Designing a minibinder for a gamma-glutamylcyclotransferase family protein

The site on this gamma-glutamylcyclotransferase family protein mixes nonpolar side chains, charges and exposed backbone across several strands, loops and a helix. Covering such a surface strips water from its polar groups, so a binder must supply new hydrogen-bond partners while also fitting the nonpolar patches. Here the candidate is a helical minibinder of 75 residues. All structures are computed, and every effect on binding is a prediction drawn from them, not a measurement.

Target sequence: MHLQTEKTSVFFYGLFMDEAVLASRGIRPSSAVVGYLENYGLRIGERATLVPDEGNRAYGVLMQVPADDLADLYSQDSVADYAPESIFVTLPDGRREPAVCYNLPASRLTGTNARYATDLMVLANRLGLPESYLRQIEKYLR

Starting binder: MSKLELFKKALLSLLRKFPGEIPSKEDQELVIKAFEQTAPLAAKKFKIPEDEVKLERKLLKRWLKARRKEAEAQQ

Predicted starting complex, target first:
């Protein structure tokens, strides 16, 4: 509330789910828990985004990151088109946690990137995400 | 789309979590928490003046309070 640096709950669903990638960007989250967004789906163009998708789930990692670090991360050229969106993450214990995720506007969801999809599938497998979700990512390798 | 419209869109999903139902007190607290987490980031991204953020916060709280009074009257 006062002068303390506030942590923000952020939901990462792309390559930033990898804490090593975040560390290379100077970010060390204070916690990390796998969760999902109900009624969202993953889309992979040149980069990943989430879109509303009734009946589907998008998996990711809920992390606590200082708000200034998060804003700085998404000011970098490679991800500057991403914009924050408020969402509710479902955690393994069934709790719903309010968080921020960063998504691309529909006009920027273009192209394909098999290398990104490959890297994401390897990471998702390492994180133990469901096999049905891994098969969804696999479709972007074709 | 204007910068203010982009800001409001970033927060629009909060209202869609409770379509057609009157939120509980616990749900209202979650919505306010979600606003306070997202609004500063959206305001920085879209360069929204602090006065406008304060107005949107006030409108959200007023809306939630009105919805809750309606629920209490139905009990």
């Amino acid at each position: 509330m006062h002068l303390q640096t506030e942590k923000t709950s952020v939901f990462f669903y792309g390559l930033f789910m990898d804490e090593a990638v975040l560390a290379s960007r100077g970010i060390r989250p204070s916690s990390a828990v796998v969760g999902y967004l109900e009624n969202y789906g993953l889309r992979i163009g040149e980069r990943a985004t989430l879109v509303p998708d009734e009946g589907n789930r998008a998996y990711g990692v809920l992390m606590q990151v200082p708000a200034d670090d998060l804003a700085d991360l998404y000011s970098q050229d490679s991800v500057a088109d991403y914009a924050p969106e408020s969402i509710f993450v479902t955690l393994p214990d069934g709790r719903r946690e309010p968080a921020v995720c960063y998504n691309l506007p529909a006009s920027r969801l273009t192209g394909t990137n098999a290398r990104y999809a490959t890297d994401l599938m390897v990471l998702a497998n390492r994180l133990g995400l469901p096999e049905s979700y891994l098969r969804q990512i696999e479709k972007y390798l074709r | 789309m204007s910068k203010l419209e982009l800001f409001k869109k970033a927060l629009l999903s909060l209202l869609r979590k409770f379509p057609g139902e009157i939120p509980s007190k616990e749900d209202q607290e979650l919505v306010i928490k979600a606003f306070e987490q997202t609004a500063p980031l959206a305001a920085k991204k879209f360069k929204i003046p602090e006065d406008e953020v304060k107005l949107e916060r006030k409108l959200l709280k007023r809306w939630l309070k009105a919805r809750r009074k309606e629920a209490e009257a139905q009990q």

All changes are in the binder. Each variant is built from, and compared with, the parent sequence, meaning the best design so far.

1. Problem: What do K33Y, Q37G and A42V do to the starting binder? Solution: Computed binding goes down sharply. In the parent's second helix, Lys33 forms a salt bridge with target Glu97, and Gln37 hydrogen-bonds to target Ser9 and Pro98. Tyrosine lacks the charge, while glycine lacks a side chain and tends to weaken helices. The variant has no reliable modeled position, so these explanations remain inferences.

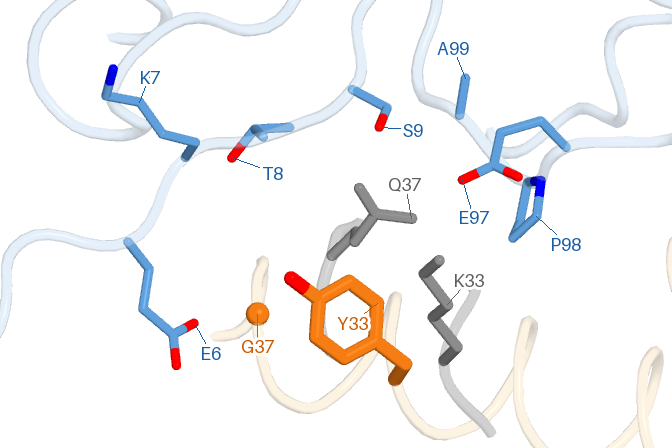
Q37G and K33Y laid onto the parent's pose near target Ser9, Glu97 and Pro98, with old side chains gray, new ones orange and target residues blue. Only one of the repeated predictions is pictured each time, with dashes for its possible hydrogen bonds; only those that persist from model to model count as bonds in the text.

2. Problem: How does the binder respond to K33Q, A34E and K44M? Solution: The calculation strongly disfavors the variant, and it cannot be placed with confidence. The parent's Ala34 only grazes target Ser86 and Pro98, so glutamate might bury a charge there. The other changes neutralize the binder lysines that meet target Glu97 and Ala71.

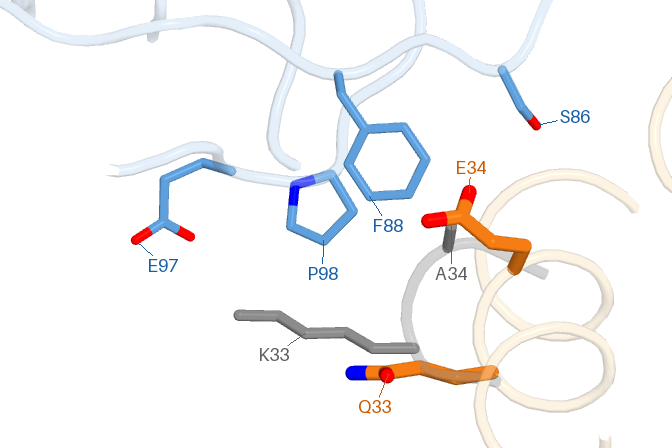
A34E and K33Q with target Ser86, Phe88, Glu97 and Pro98.

3. Problem: What follows from A10R, S13N and K17L in the first helix? Solution: Predicted binding is about unchanged, and the parent stays. Binder Ala10 and Ser13 hydrogen-bond to the backbone of target Ser86. The variant loses both bonds, but Arg10 gains a salt bridge with target Glu85, and Leu17 rests on target Phe88 as lysine does. Gains and losses may roughly cancel.

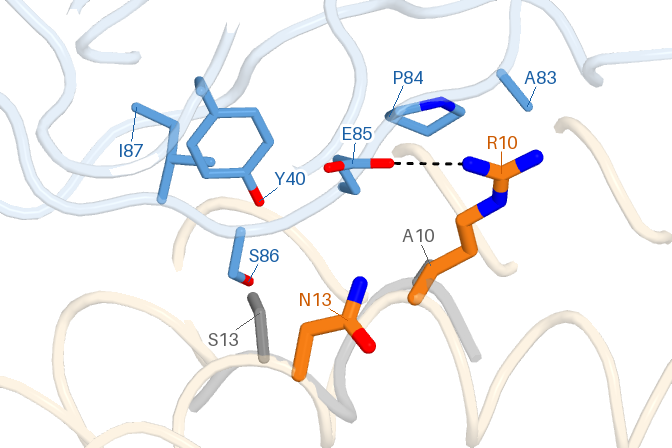
A10R and S13N beside target Pro84, Glu85 and Ser86.

4. Problem: What is the effect of L14Y, A34L and K44R? Solution: The variant is predicted to bind worse. Binder Leu34 now packs against target Ser86, Phe88 and Pro98, and Arg44 pairs with target Asp72. However, Tyr14 loses leucine's contact with target Phe88, and the binder gives up its salt bridge to target Glu97 and a hydrogen bond from Gln37 to target Ser9. Added bulk may displace the second helix.

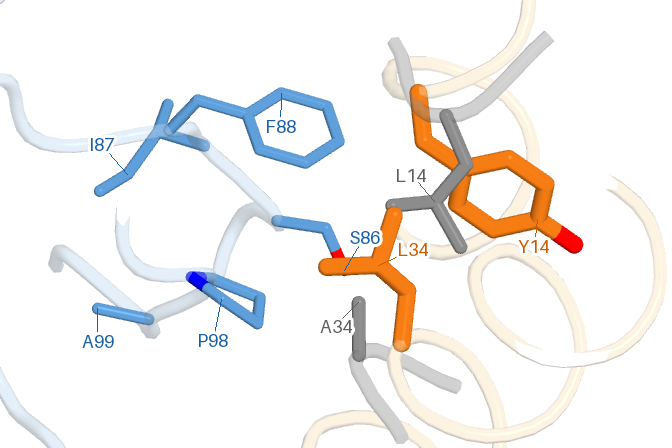
A34L and L14Y near target Ser86, Phe88 and Pro98.

5. Problem: How do A10E, A34T and L41A fare? Solution: The predicted effect is strongly negative, with no dependable pose. The parent's Leu41 fills a nonpolar patch made of target Ala71, Pro84 and Val100, which alanine is probably too short to cover. Binder Glu10 might also repel target Glu85.

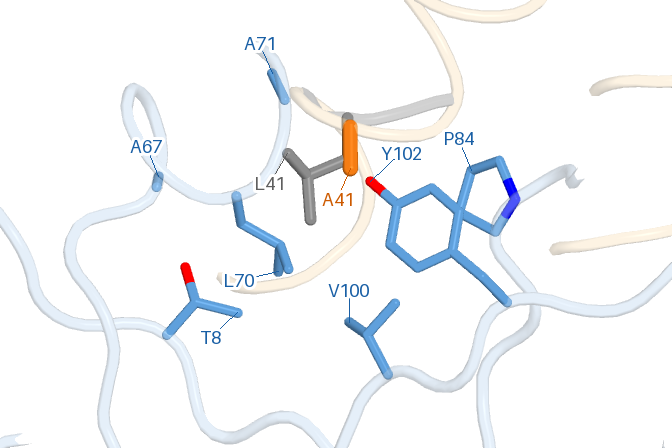
L41A laid onto the parent's pose among target Ala71, Pro84 and Val100.

6. Problem: What happens with L30F, K45E and F46N? Solution: Computed binding falls steeply, and the pose is uncertain. The parent's Lys45 hydrogen-bonds to the backbone of target Tyr74, Ala80 and Tyr82. An ammonium group can donate to several carbonyl oxygens, whereas glutamate cannot. The other changes alter the binder's packing groups at target Phe88, Pro98 and Ala83, and may also contribute.

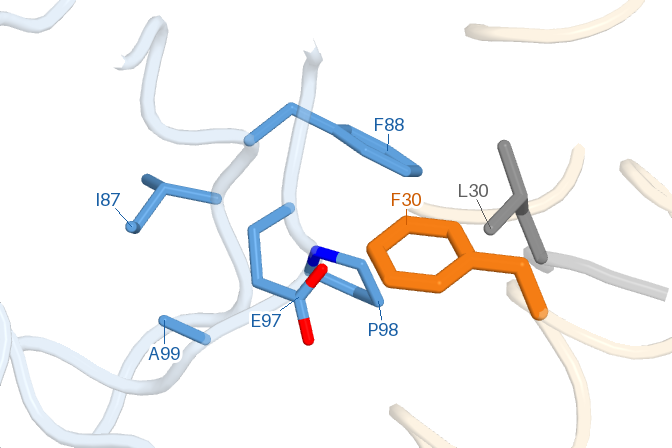
L30F laid onto the parent's pose beside target Phe88 and Pro98.

7. Problem: How does the calculation treat S13R, L41A and K45Y? Solution: It disfavors them heavily. Binder Tyr45 lies against target Tyr82, Ala83 and Pro84 but makes none of lysine's backbone hydrogen bonds. Ala41 scarcely reaches the target where leucine packs well. A new salt bridge from binder Arg13 to target Glu85 apparently cannot make up the difference.

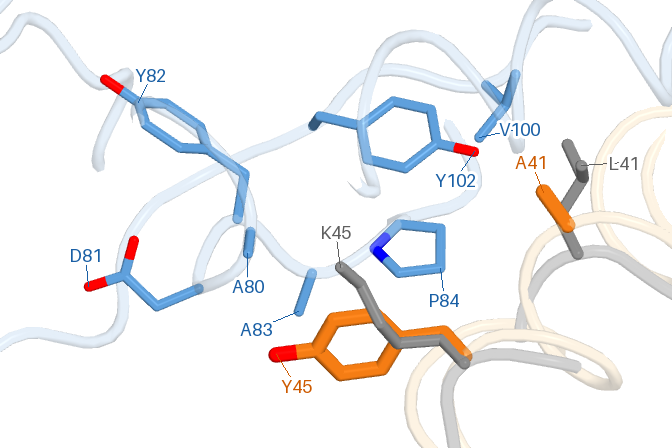
K45Y and L41A with target Tyr82, Ala83, Pro84 and Val100.

8. Problem: What comes of Q37K, K45R and F46A? Solution: The variant is predicted to bind much worse and finds no convincing placement. Arginine keeps the charge of binder Lys45, but its broad, flat tip may not suit the same carbonyl cluster. Lys37 lacks glutamine's ability to accept hydrogen bonds, and Ala46 removes the ring resting on target Ala83. Any of these could matter.

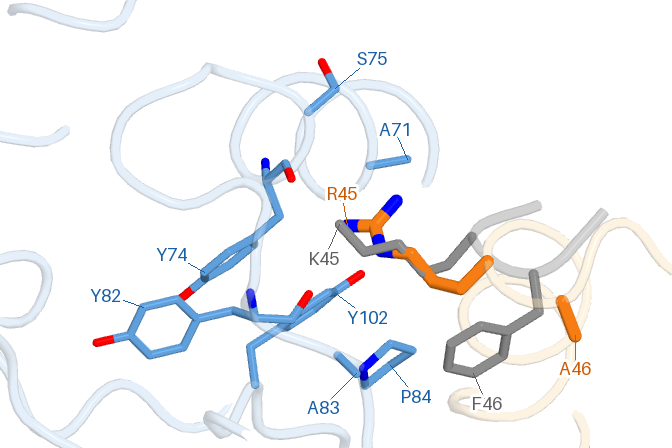
K45R and F46A laid onto the parent's pose near target Tyr74, Tyr82 and Ala83.

9. Problem: Where do L14W, A42G and F46W lead? Solution: The set is computed to be unfavorable. Binder Trp14 trades leucine's contact with target Ser86 for one with target Arg96, while Gly42 and Trp46 gain no new partners. Binder Ala10 loses its backbone bond to target Ser86, and Lys17 leaves target Phe88, suggesting that the first helix is nudged aside.

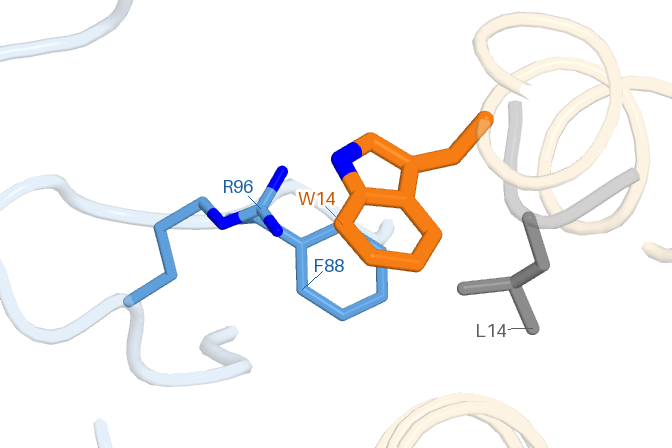
L14W beside target Phe88 and Arg96, with the old binder laid onto the new pose.

10. Problem: How do A34I, L41M and K44F affect the second helix's binding? Solution: The predicted effect is large and negative, and no trustworthy pose emerges. In the parent, binder Leu41 and Lys44 both pack against target Ala71, while Ala34 lies near target Pro98. All three replacements are hydrophobic, so a poor match of shape is a plausible cause.

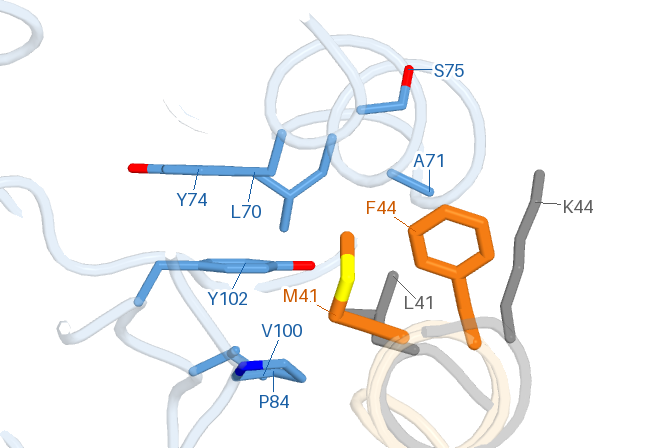
L41M and K44F laid onto the parent's pose near target Ala71, Pro84 and Val100.

11. Problem: What results from Q28L, I32K and K44P? Solution: Computed binding drops greatly, leaving the placement unresolved. Binder Gln28 and Ile32 have no steady target partners, whereas Lys44 touches target Ala71. Proline has no backbone NH and may distort the helix just before binder Lys45. Lys32 could also disturb the binder's own packing.

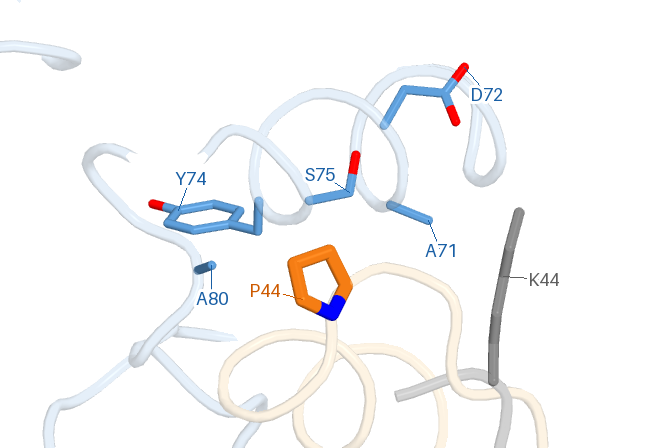
K44P laid onto the parent's pose near target Ala71 and Tyr74.

12. Problem: What does the calculation make of L14A, A34I and K45F? Solution: They are strongly disfavored. Binder Phe45 packs against target Ala83 and Pro84 but cannot replace lysine's hydrogen bonds. Ala14 loses leucine's contact with target Ser86. Ile34 adds packing on target Ser86, Phe88 and Pro98, yet binder Gln37 lets go of target Ser9, again suggesting crowding along the helix.

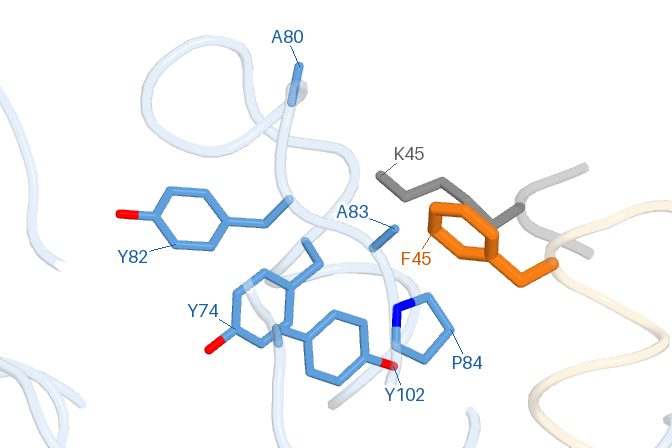
K45F with target Tyr74, Ala80, Tyr82, Ala83 and Pro84.

13. Problem: How do S13H, Q37N and K45I compare with the parent? Solution: Computed binding goes down. Binder Asn37, one carbon shorter than glutamine, keeps the bond to the backbone of target Ser9 but misses that of Pro98. Ile45 packs on target Pro84 and Tyr102, and His13 on target Glu85, each giving up hydrogen bonds to target backbone. Packing seems a poor substitute here.

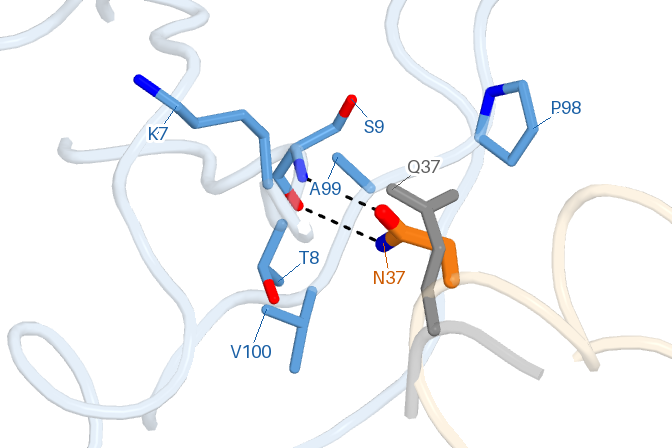
Q37N beside target Ser9 and Pro98.

14. Problem: What do F18Y, L30M and V31I bring? Solution: The variant is predicted to bind better and becomes the parent sequence. Binder Met30 keeps leucine's contacts with target Phe88 and Pro98 and extends to Arg96 and Glu97, perhaps because its flexible chain follows the strand surface. Tyr18 and Ile31 brush target Phe88. The salt bridge from binder Lys33 to target Glu97 disappears, so it seems dispensable. No single change can take the credit.

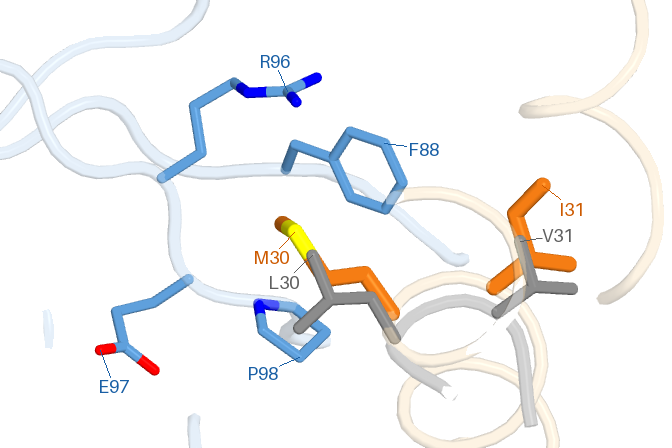
L30M and V31I with target Phe88, Arg96, Glu97 and Pro98.

15. Problem: How does this parent respond to Q28L, T38V and I48N? Solution: The predicted effect is strongly negative. Binder Val38 keeps threonine's packing on target Pro84, Glu85 and Val100, but lacks the hydroxyl that bonds to target Ser86. Positions 28 and 48 still have no steady target contact. The pose shifts, binder Ala10 and Ser13 lose their bonds to target Ser86, and binder Arg67 nears the like-charged target Arg96. These losses may go uncompensated.

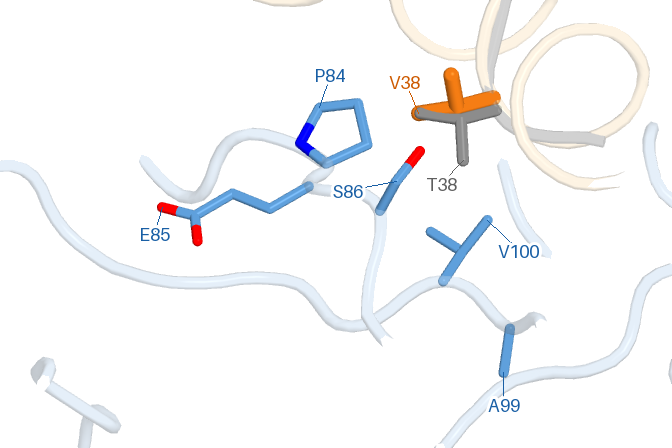
T38V among target Pro84, Glu85, Ser86 and Val100.

16. Problem: What happens with T38V, I48N and E52Y? Solution: Computed binding goes up greatly, and all three changes enter the parent sequence. In the third helix, Tyr52 hydrogen-bonds to the backbone of target Pro84, where glutamate makes no steady contact. Val38 packs as before, and Asn48 stays clear of the target. The pose shifts and the first helix loses its bonds to target Ser86, but binder Glu56 engages that residue and Leu41 gains target Tyr102. Tyr52 plausibly anchors this arrangement, although the variant differs from the previous one in retaining Gln28 as well.

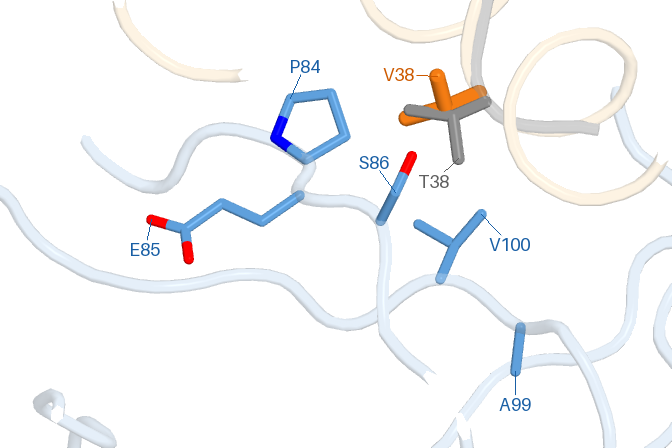
T38V beside target Pro84, Glu85, Ser86 and Val100.

17. Problem: What is the effect of I31M, K33I and E56N? Solution: The set is computed to be highly unfavorable, so the parent stays. Binder Glu56 hydrogen-bonds to both the backbone and side chain of target Ser86, which the shorter, neutral Asn56 hardly reaches. Binder Leu55 also leaves target Glu85. Met31 packs on target Phe88 and Ile33 keeps lysine's contact with target Pro98, making the lost hydrogen bonds the likeliest cause.

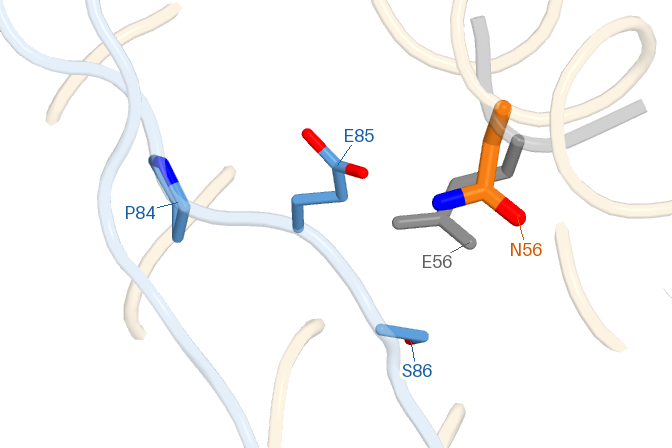
E56N near target Pro84, Glu85 and Ser86.

The best design overall is variant 16, which carries F18Y, L30M, V31I, T38V, I48N and E52Y. It has a confidently modeled interface and is predicted to bind far better than the starting binder.

Final binder: MSKLELFKKALLSLLRKYPGEIPSKEDQEMIIKAFEQVAPLAAKKFKNPEDYVKLERKLLKRWLKARRKEAEAQQ

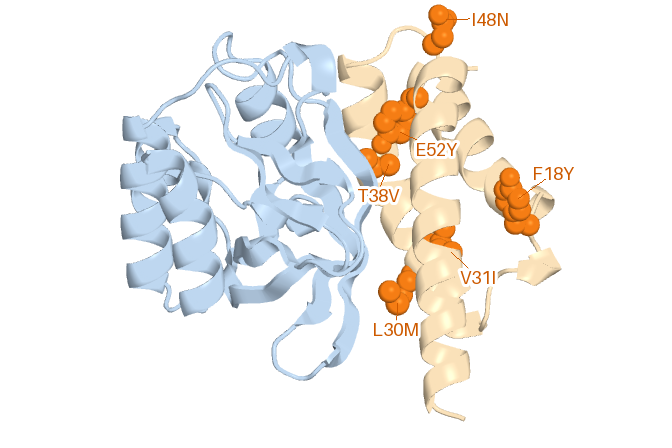
The final complex, with the target pale blue, the binder pale orange and side chains that differ from the start shown as orange spheres.

The predictions favor a binder that satisfies the target's exposed backbone and fits closely around it. Because changes come in groups, individual preferences remain inferences. Binder position 37 suits glutamine, long enough to bridge target Ser9 and Pro98. Position 45 suits lysine, donating to the backbone of target Tyr74, Ala80 and Tyr82. From the third helix, Tyr52 supplies a donor for target Pro84, and Glu56 supplies an acceptor for target Ser86.

The favored packing places binder Leu41 against target Ala71, Pro84, Val100 and Tyr102, with Val38 nearby in the design that includes Tyr52. Flexible Met30, small Ala34 and aromatic Trp63 cover target Phe88, while Lys44 and Phe46 rest on target Ala71 and Ala83.

The calculations argue against replacing Gln37, Lys45 or Glu56, shrinking Leu41, enlarging Ala34, or putting glycine or proline in the second helix. Extra salt bridges and hydrophobic bulk bring no predicted gain in variants that sacrifice hydrogen bonds to get them.